Researcher: The target is a thiamine pyrophosphate-binding protein from Oscillospiraceae.

Target sequence: MISMEDANQIMDALEEAHVKVVVFLPESRLKPLYSMLLNDSRFEVITVPNESTGVCIAAGAWIGGKRSVMIMENSGVRVACEALARIGLERQIPIFIMMAYRGDFGEENWWGVNHGITMEPVLHALRIPYQVVRHSEDLKPAIHNAVLHAETSMYHTAVIVGRSVIS

Starting minibinder: GFRRRRRRSEETARAYLALFKAYDKFLALDDNGDDDDAEPLFPRFIKDVSSAETFDDIVKAAEKLLKEVEDLDDDDD

In silico complex, binder last:
Amino acid sequence: MISMEDANQIMDALEEAHVKVVVFLPESRLKPLYSMLLNDSRFEVITVPNESTGVCIAAGAWIGGKRSVMIMENSGVRVACEALARIGLERQIPIFIMMAYRGDFGEENWWGVNHGITMEPVLHALRIPYQVVRHSEDLKPAIHNAVLHAETSMYHTAVIVGRSVIS
Amino acid sequence: GFRRRRRRSEETARAYLALFKAYDKFLALDDNGDDDDAEPLFPRFIKDVSSAETFDDIVKAAEKLLKEVEDLDDDDD
């Protein structure tokens, strides 16, 4: 699971980037971050049961003039694939996505392997630029650059938090 | 705390989802042909959203646009 120190780094980077709306589908690796976000008045946290609904809500936040992030497990990119294609390719609404990297090199659980194998191919098919973060000191610059790049390109970006940060 | 935070989360989710649905439906109408009757709707929608003070205001702006789009689509059908 992510450390509290790294979770604080993420929260500070989100605030510095003026991300107020946090759409979150809770998963085990980022549970400390989720709990801390729920207790932090800097953020409006929206808990969702499905990644497709989550990215639609993030799109609505953008239409409403708010910066948002969709936080989920990387398996969620498969779940939200159709919605992301419609939102990004058809409507040009940029969503900043942050994902826990399940199935990253060194995965211990058999059921997590398929999430890692399929993540990058799906991101590539959707043309979503992304950065994998493997060192805590890279969390803030990756988030800053992903938010900026999404707005500049008018398209989705992703930060994927690697096993060495979330283990 | 937790029950009140959950209820506010649901209100926020409903508002943003309503915005997305209304916007998406408006753009589908625009894609399908002459949008002279639709042209004044979008500037007003944006003004309503930018001036909204509550999530209820956001929902009302979205519902107003959605109804207007549905009325125009029915006329075309």

Modeller: All structures and effects here are computed by a prediction model, and real binding may differ.

Researcher: What does F20→R do in the binder's first helix?

Modeller: Predicted affinity falls sharply. F20 lies against the target's C56, A59, I63 and I87, whereas the arginine variant cannot be placed reliably. This nonpolar patch probably offers nothing to compensate for burying a charge. The starting design stays as the current lead.

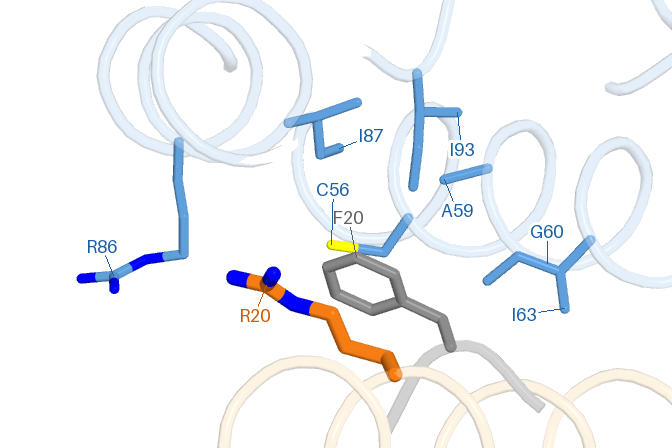
F20→R overlaid on the earlier pose near target C56, A59, I63 and I87, with the old side chain gray, the new one orange and target residues blue. The close-ups each come from a single predicted structure, whose polar contacts are dashed; the text follows the consensus of the predictions, so the two can differ.

Researcher: And Y16→Q, a turn earlier?

Modeller: That is expected to reduce affinity greatly. Y16 spans the target's V21, I46, I57, G60 and A61, and with glutamine the binding position becomes uncertain. A smaller, polar side chain likely cannot replace the ring's broad hydrophobic contact.

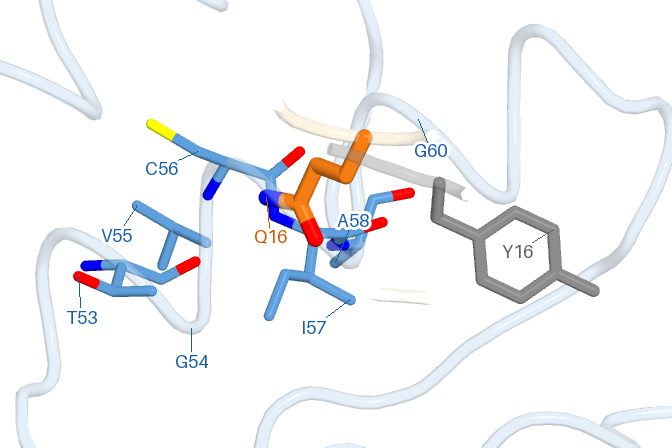
Y16→Q overlaid on the earlier pose, near target C56, I57 and G60.

Researcher: How does L19→Q fare?

Modeller: Predicted affinity drops steeply. L19 rests on G60 and I63 of a target helix, while Q19 yields no dependable arrangement. Glycine leaves an open spot on that helix, which leucine presumably covers better than a polar amide does.

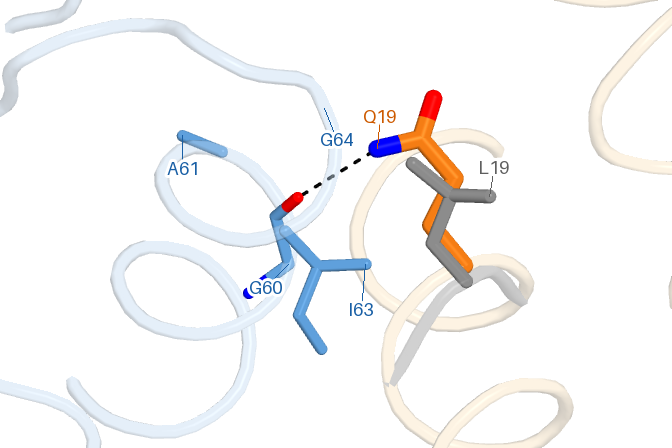
L19→Q beside target G60, A61, I63 and G64.

Researcher: What about R6→N together with S9→D?

Modeller: The pair is expected to reduce affinity. R6 has no consistent target contact, but S9 hydrogen-bonds to the backbone of the target's V45 and T47. The variant's placement is uncertain. Aspartate may sit poorly beside backbone carbonyls, though the two effects cannot be separated.

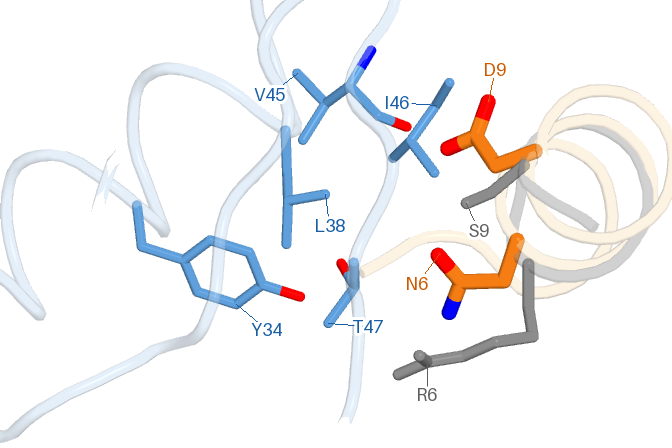
R6→N and S9→D, with target L38, V45, I46 and T47.

Researcher: Suppose the substitution is L19→I.

Modeller: Predicted affinity falls, though less than with glutamine. Leucine's fit against target G60 and I63 again gives way to an uncertain pose. Isoleucine is just as greasy but branches nearer the backbone, so shape seems to matter too.

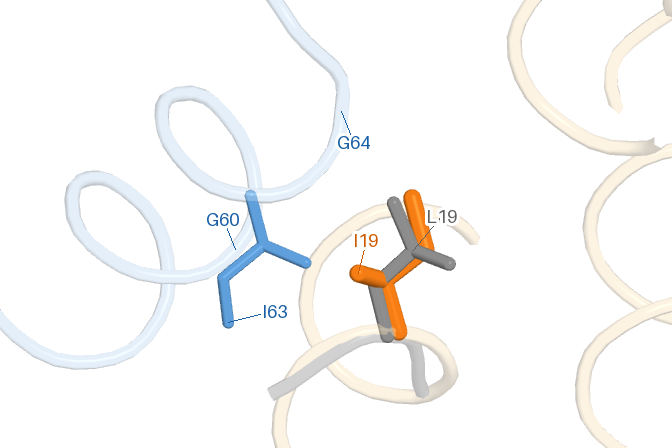
L19→I next to target G60, I63 and G64.

Researcher: What comes of T12→M with D75→A?

Modeller: Predicted affinity rises, and this candidate becomes the current lead. M12 gives up threonine's hydrogen bond to target E44 but still packs against E44 and I46, perhaps covering that strand better with its longer, nonpolar chain. Position 75, in the binder's third helix, has no steady contact either way. Neither substitution can be credited alone.

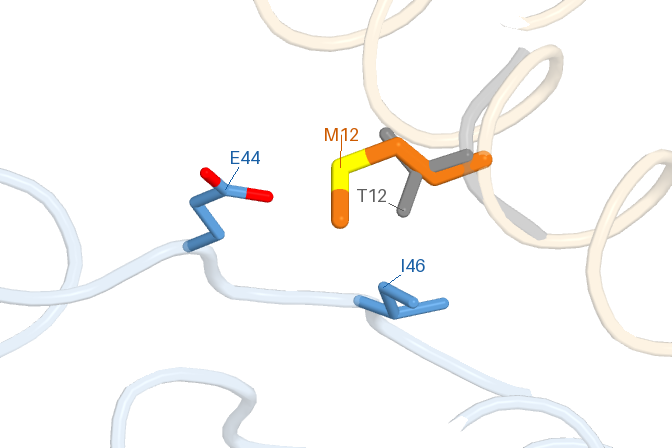
T12→M alongside target E44 and I46.

Researcher: How about A28→S, late in the first helix?

Modeller: It is expected to enhance affinity and is carried forward. Alanine only grazes the target's R91, while serine hydrogen-bonds to both R86 and R91. A small hydroxyl plausibly suits this charged edge of the site by giving the arginines an acceptor.

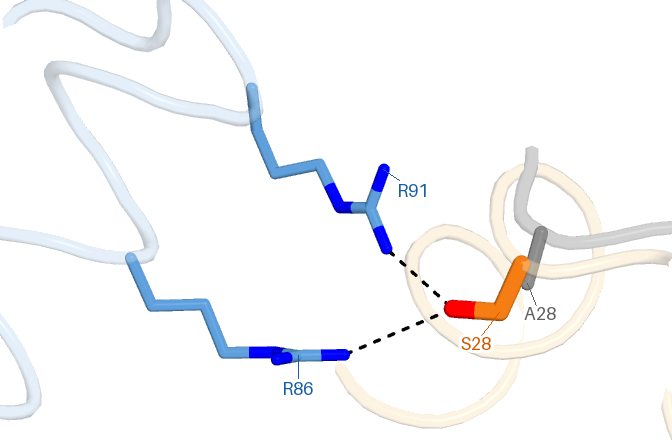
A28→S with target R86 and R91.

Researcher: What happens with F20→Y?

Modeller: Predicted affinity holds about level, so the current lead stands. Tyrosine keeps phenylalanine's contacts with target C56, A59, I63, I87 and I93, although the binder's L17 loses T53 and C56. The ring seems to do the work, with no evident benefit from the hydroxyl.

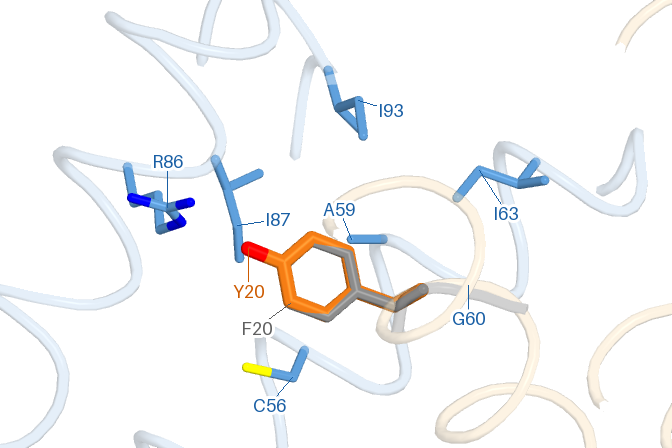
F20→Y among target C56, A59, I63, I87 and I93.

Researcher: And F20→Y combined with L27→A?

Modeller: There is little change in predicted affinity, and neither is kept. A27 still touches target R91, as leucine does, and the binder's Y23 now reaches it too. Meanwhile Y20 loses I93 and L17 loses T53. Leucine at 27 appears dispensable, at least in this pairing.

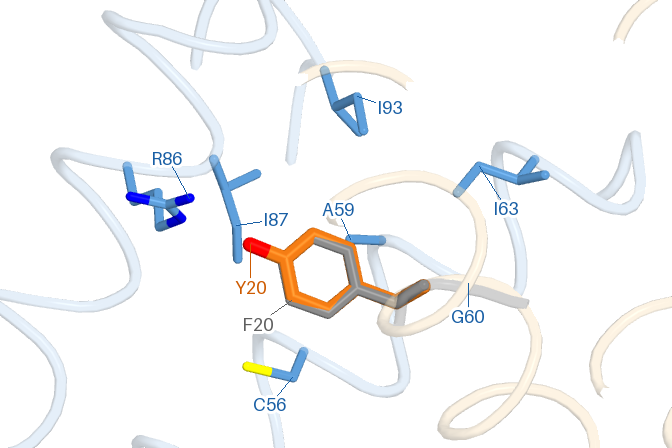
F20→Y from the paired substitution, near target C56, A59, I63 and I87.

Researcher: What does S9→N do?

Modeller: It lowers predicted affinity. In the current lead, S9 just brushes target V45, I46 and T47. Asparagine hydrogen-bonds to the V45 backbone, the binder's R5 bonds to the backbone of D40 and F43, and A13 gains I46, but L17 comes away from T53 and C56. The larger residue may shift the helix, at a cost the new bonds do not repay.

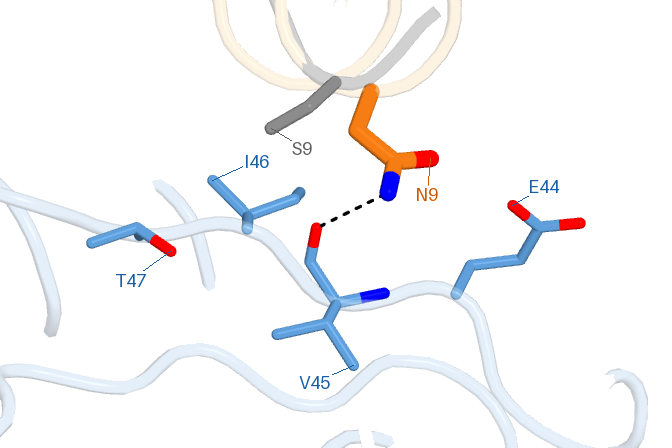
S9→N facing target E44, V45, I46 and T47.

Researcher: What about V49→I, in the binder's second helix?

Modeller: Affinity is expected to stay much the same, so valine remains. It lightly touches target I63 and G64, while isoleucine sits more firmly on G64. The binder's L17 also loses T53, leaving no apparent net gain from the added bulk.

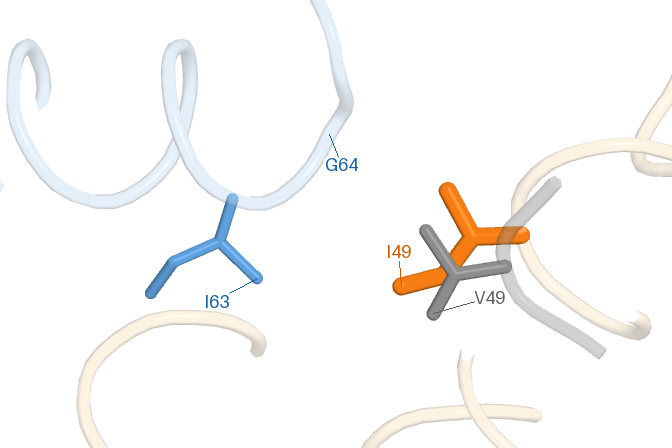
V49→I near target I63 and G64.

Researcher: Back in the first helix, how does Y23→L do?

Modeller: Predicted affinity falls. Tyrosine contacts both I63 and I93 on the target, whereas leucine keeps only I63, and the binder's L17 loses T53. Bridging the two isoleucines probably takes the ring's reach.

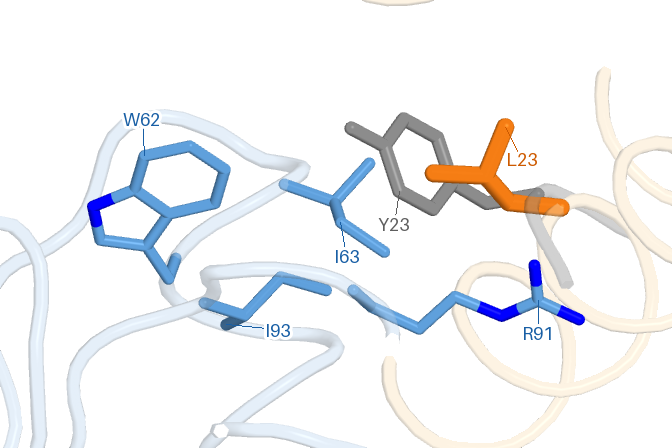
Y23→L with target W62, I63, R91 and I93.

Researcher: Does K21→Q make a difference?

Modeller: Predicted affinity is essentially unchanged, and lysine stays. Neither residue engages the target consistently, which may explain why removing the charge matters so little.

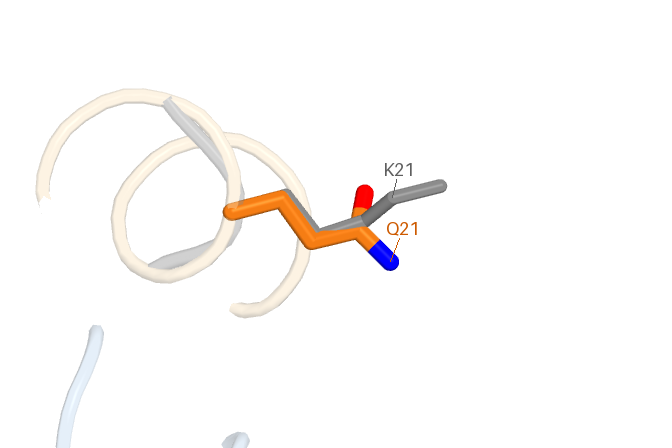
K21→Q, with no target residue near enough to show.

Researcher: What is the result of A13→S?

Modeller: Predicted affinity goes up, making this the current lead. Alanine and serine both merely skim target I46 and I57, so the contacts do not explain the gain.

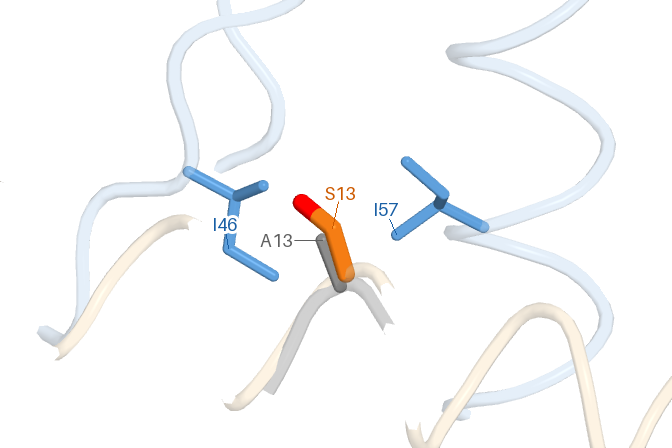
A13→S beside target I46 and I57.

Researcher: And S9→L?

Modeller: A large loss of affinity is expected. In the current lead, serine hydrogen-bonds to the target's T47 backbone; leucine's side chain cannot, and only grazes E44 and V45. The binder's R5 also trades packing on L38 for a bond to its backbone. Together with the asparagine and aspartate candidates, this suggests a tight spot suited to a small hydroxyl.

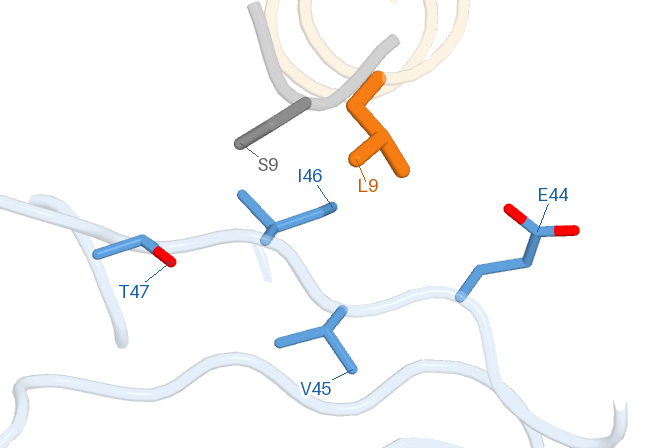
S9→L at target E44, V45, I46 and T47.

Researcher: How does L27→F turn out?

Modeller: It is expected to enhance affinity and joins the current lead. Both residues lie against target R91, and the gain comes even though the binder's D31 loses its salt bridge to that arginine. An aromatic face may pair with arginine's flat, charged group in a way that neither leucine nor alanine can.

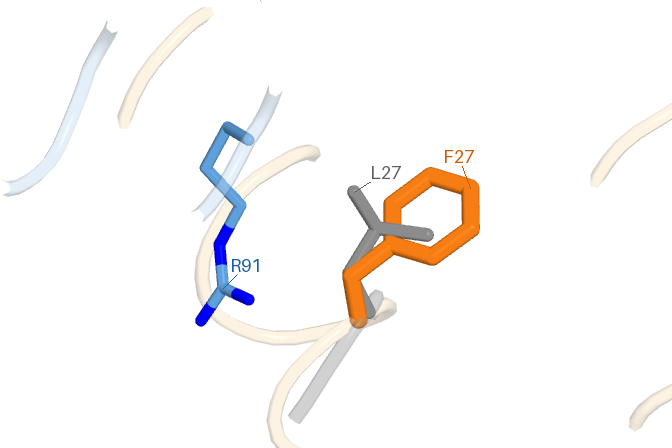
L27→F against target R91.

Researcher: What does F20→Y do in this background?

Modeller: Predicted affinity again hardly moves, and phenylalanine is retained. Either ring contacts target C56, A59, I63, I87 and I93, so the patch seems to accept both.

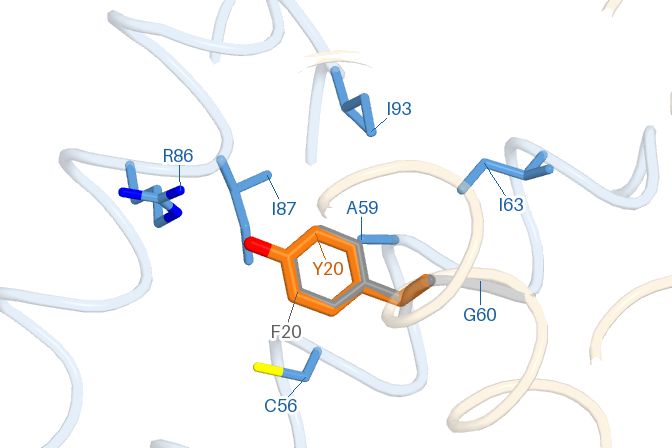
F20→Y surrounded by target C56, A59, I63, I87 and I93.

Researcher: And D74→A, in the third helix?

Modeller: Predicted affinity stays about where it is, so aspartate is kept. Position 74 has no lasting target contact with either side chain, so the interface probably gains nothing.

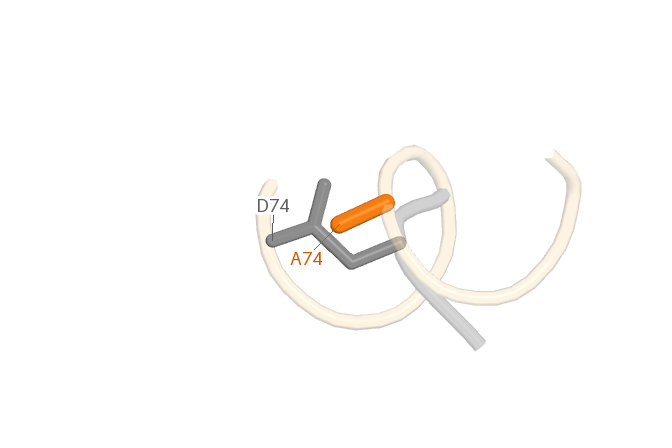
D74→A, with no target residue close enough to draw.

Researcher: Which design comes out best overall?

Modeller: The one carrying T12→M, A13→S, L27→F, A28→S and D75→A. Its predicted affinity is far above that of the start, and its interface is modelled with confidence.

Final sequence: GFRRRRRRSEEMSRAYLALFKAYDKFFSLDDNGDDDDAEPLFPRFIKDVSSAETFDDIVKAAEKLLKEVEDLDDADD

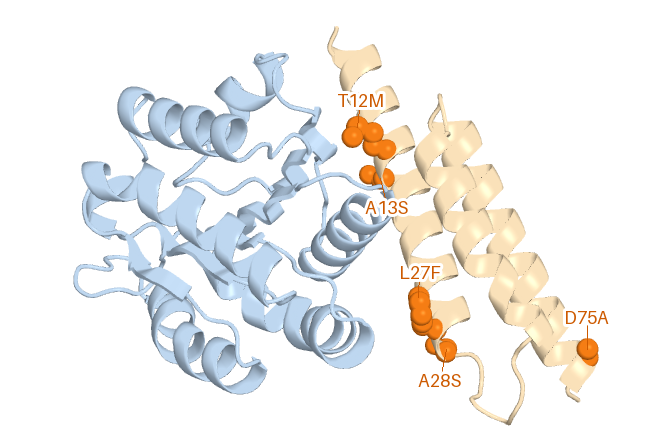
The final complex, with the target pale blue, the binder pale orange and side chains that differ from the start as orange spheres.

Researcher: So what does this target want from a binder?

Modeller: The predictions favor a helix with a hydrophobic middle and polar contacts at both ends. Binder Y16, L17, L19, F20 and Y23 cover the target surface around C56, I57, G60, I63, I87 and I93, supported by F45 and V49 from the second helix. Tyrosine is favored at 16 and 23, leucine at 19, and either phenylalanine or tyrosine at 20.

Along the target strand from E44 to T47, the predictions favor a small serine at binder position 9 for backbone hydrogen bonding. R8 forms a salt bridge with E44, and M12 packs beside it, though its own benefit is not isolated. Serine is preferred at 13 for unclear reasons. At the other end, the target's R86 and R91 are met by the binder's acidic D24, with an aromatic ring at 27 and a hydroxyl at 28 favored against R91.

The changes to avoid, judging by predicted affinity, are glutamine at 16 or 19, arginine at 20, isoleucine at 19, leucine at 23 and larger side chains at 9. Removing a charge away from the interface, at 21 or 74, is expected to do little.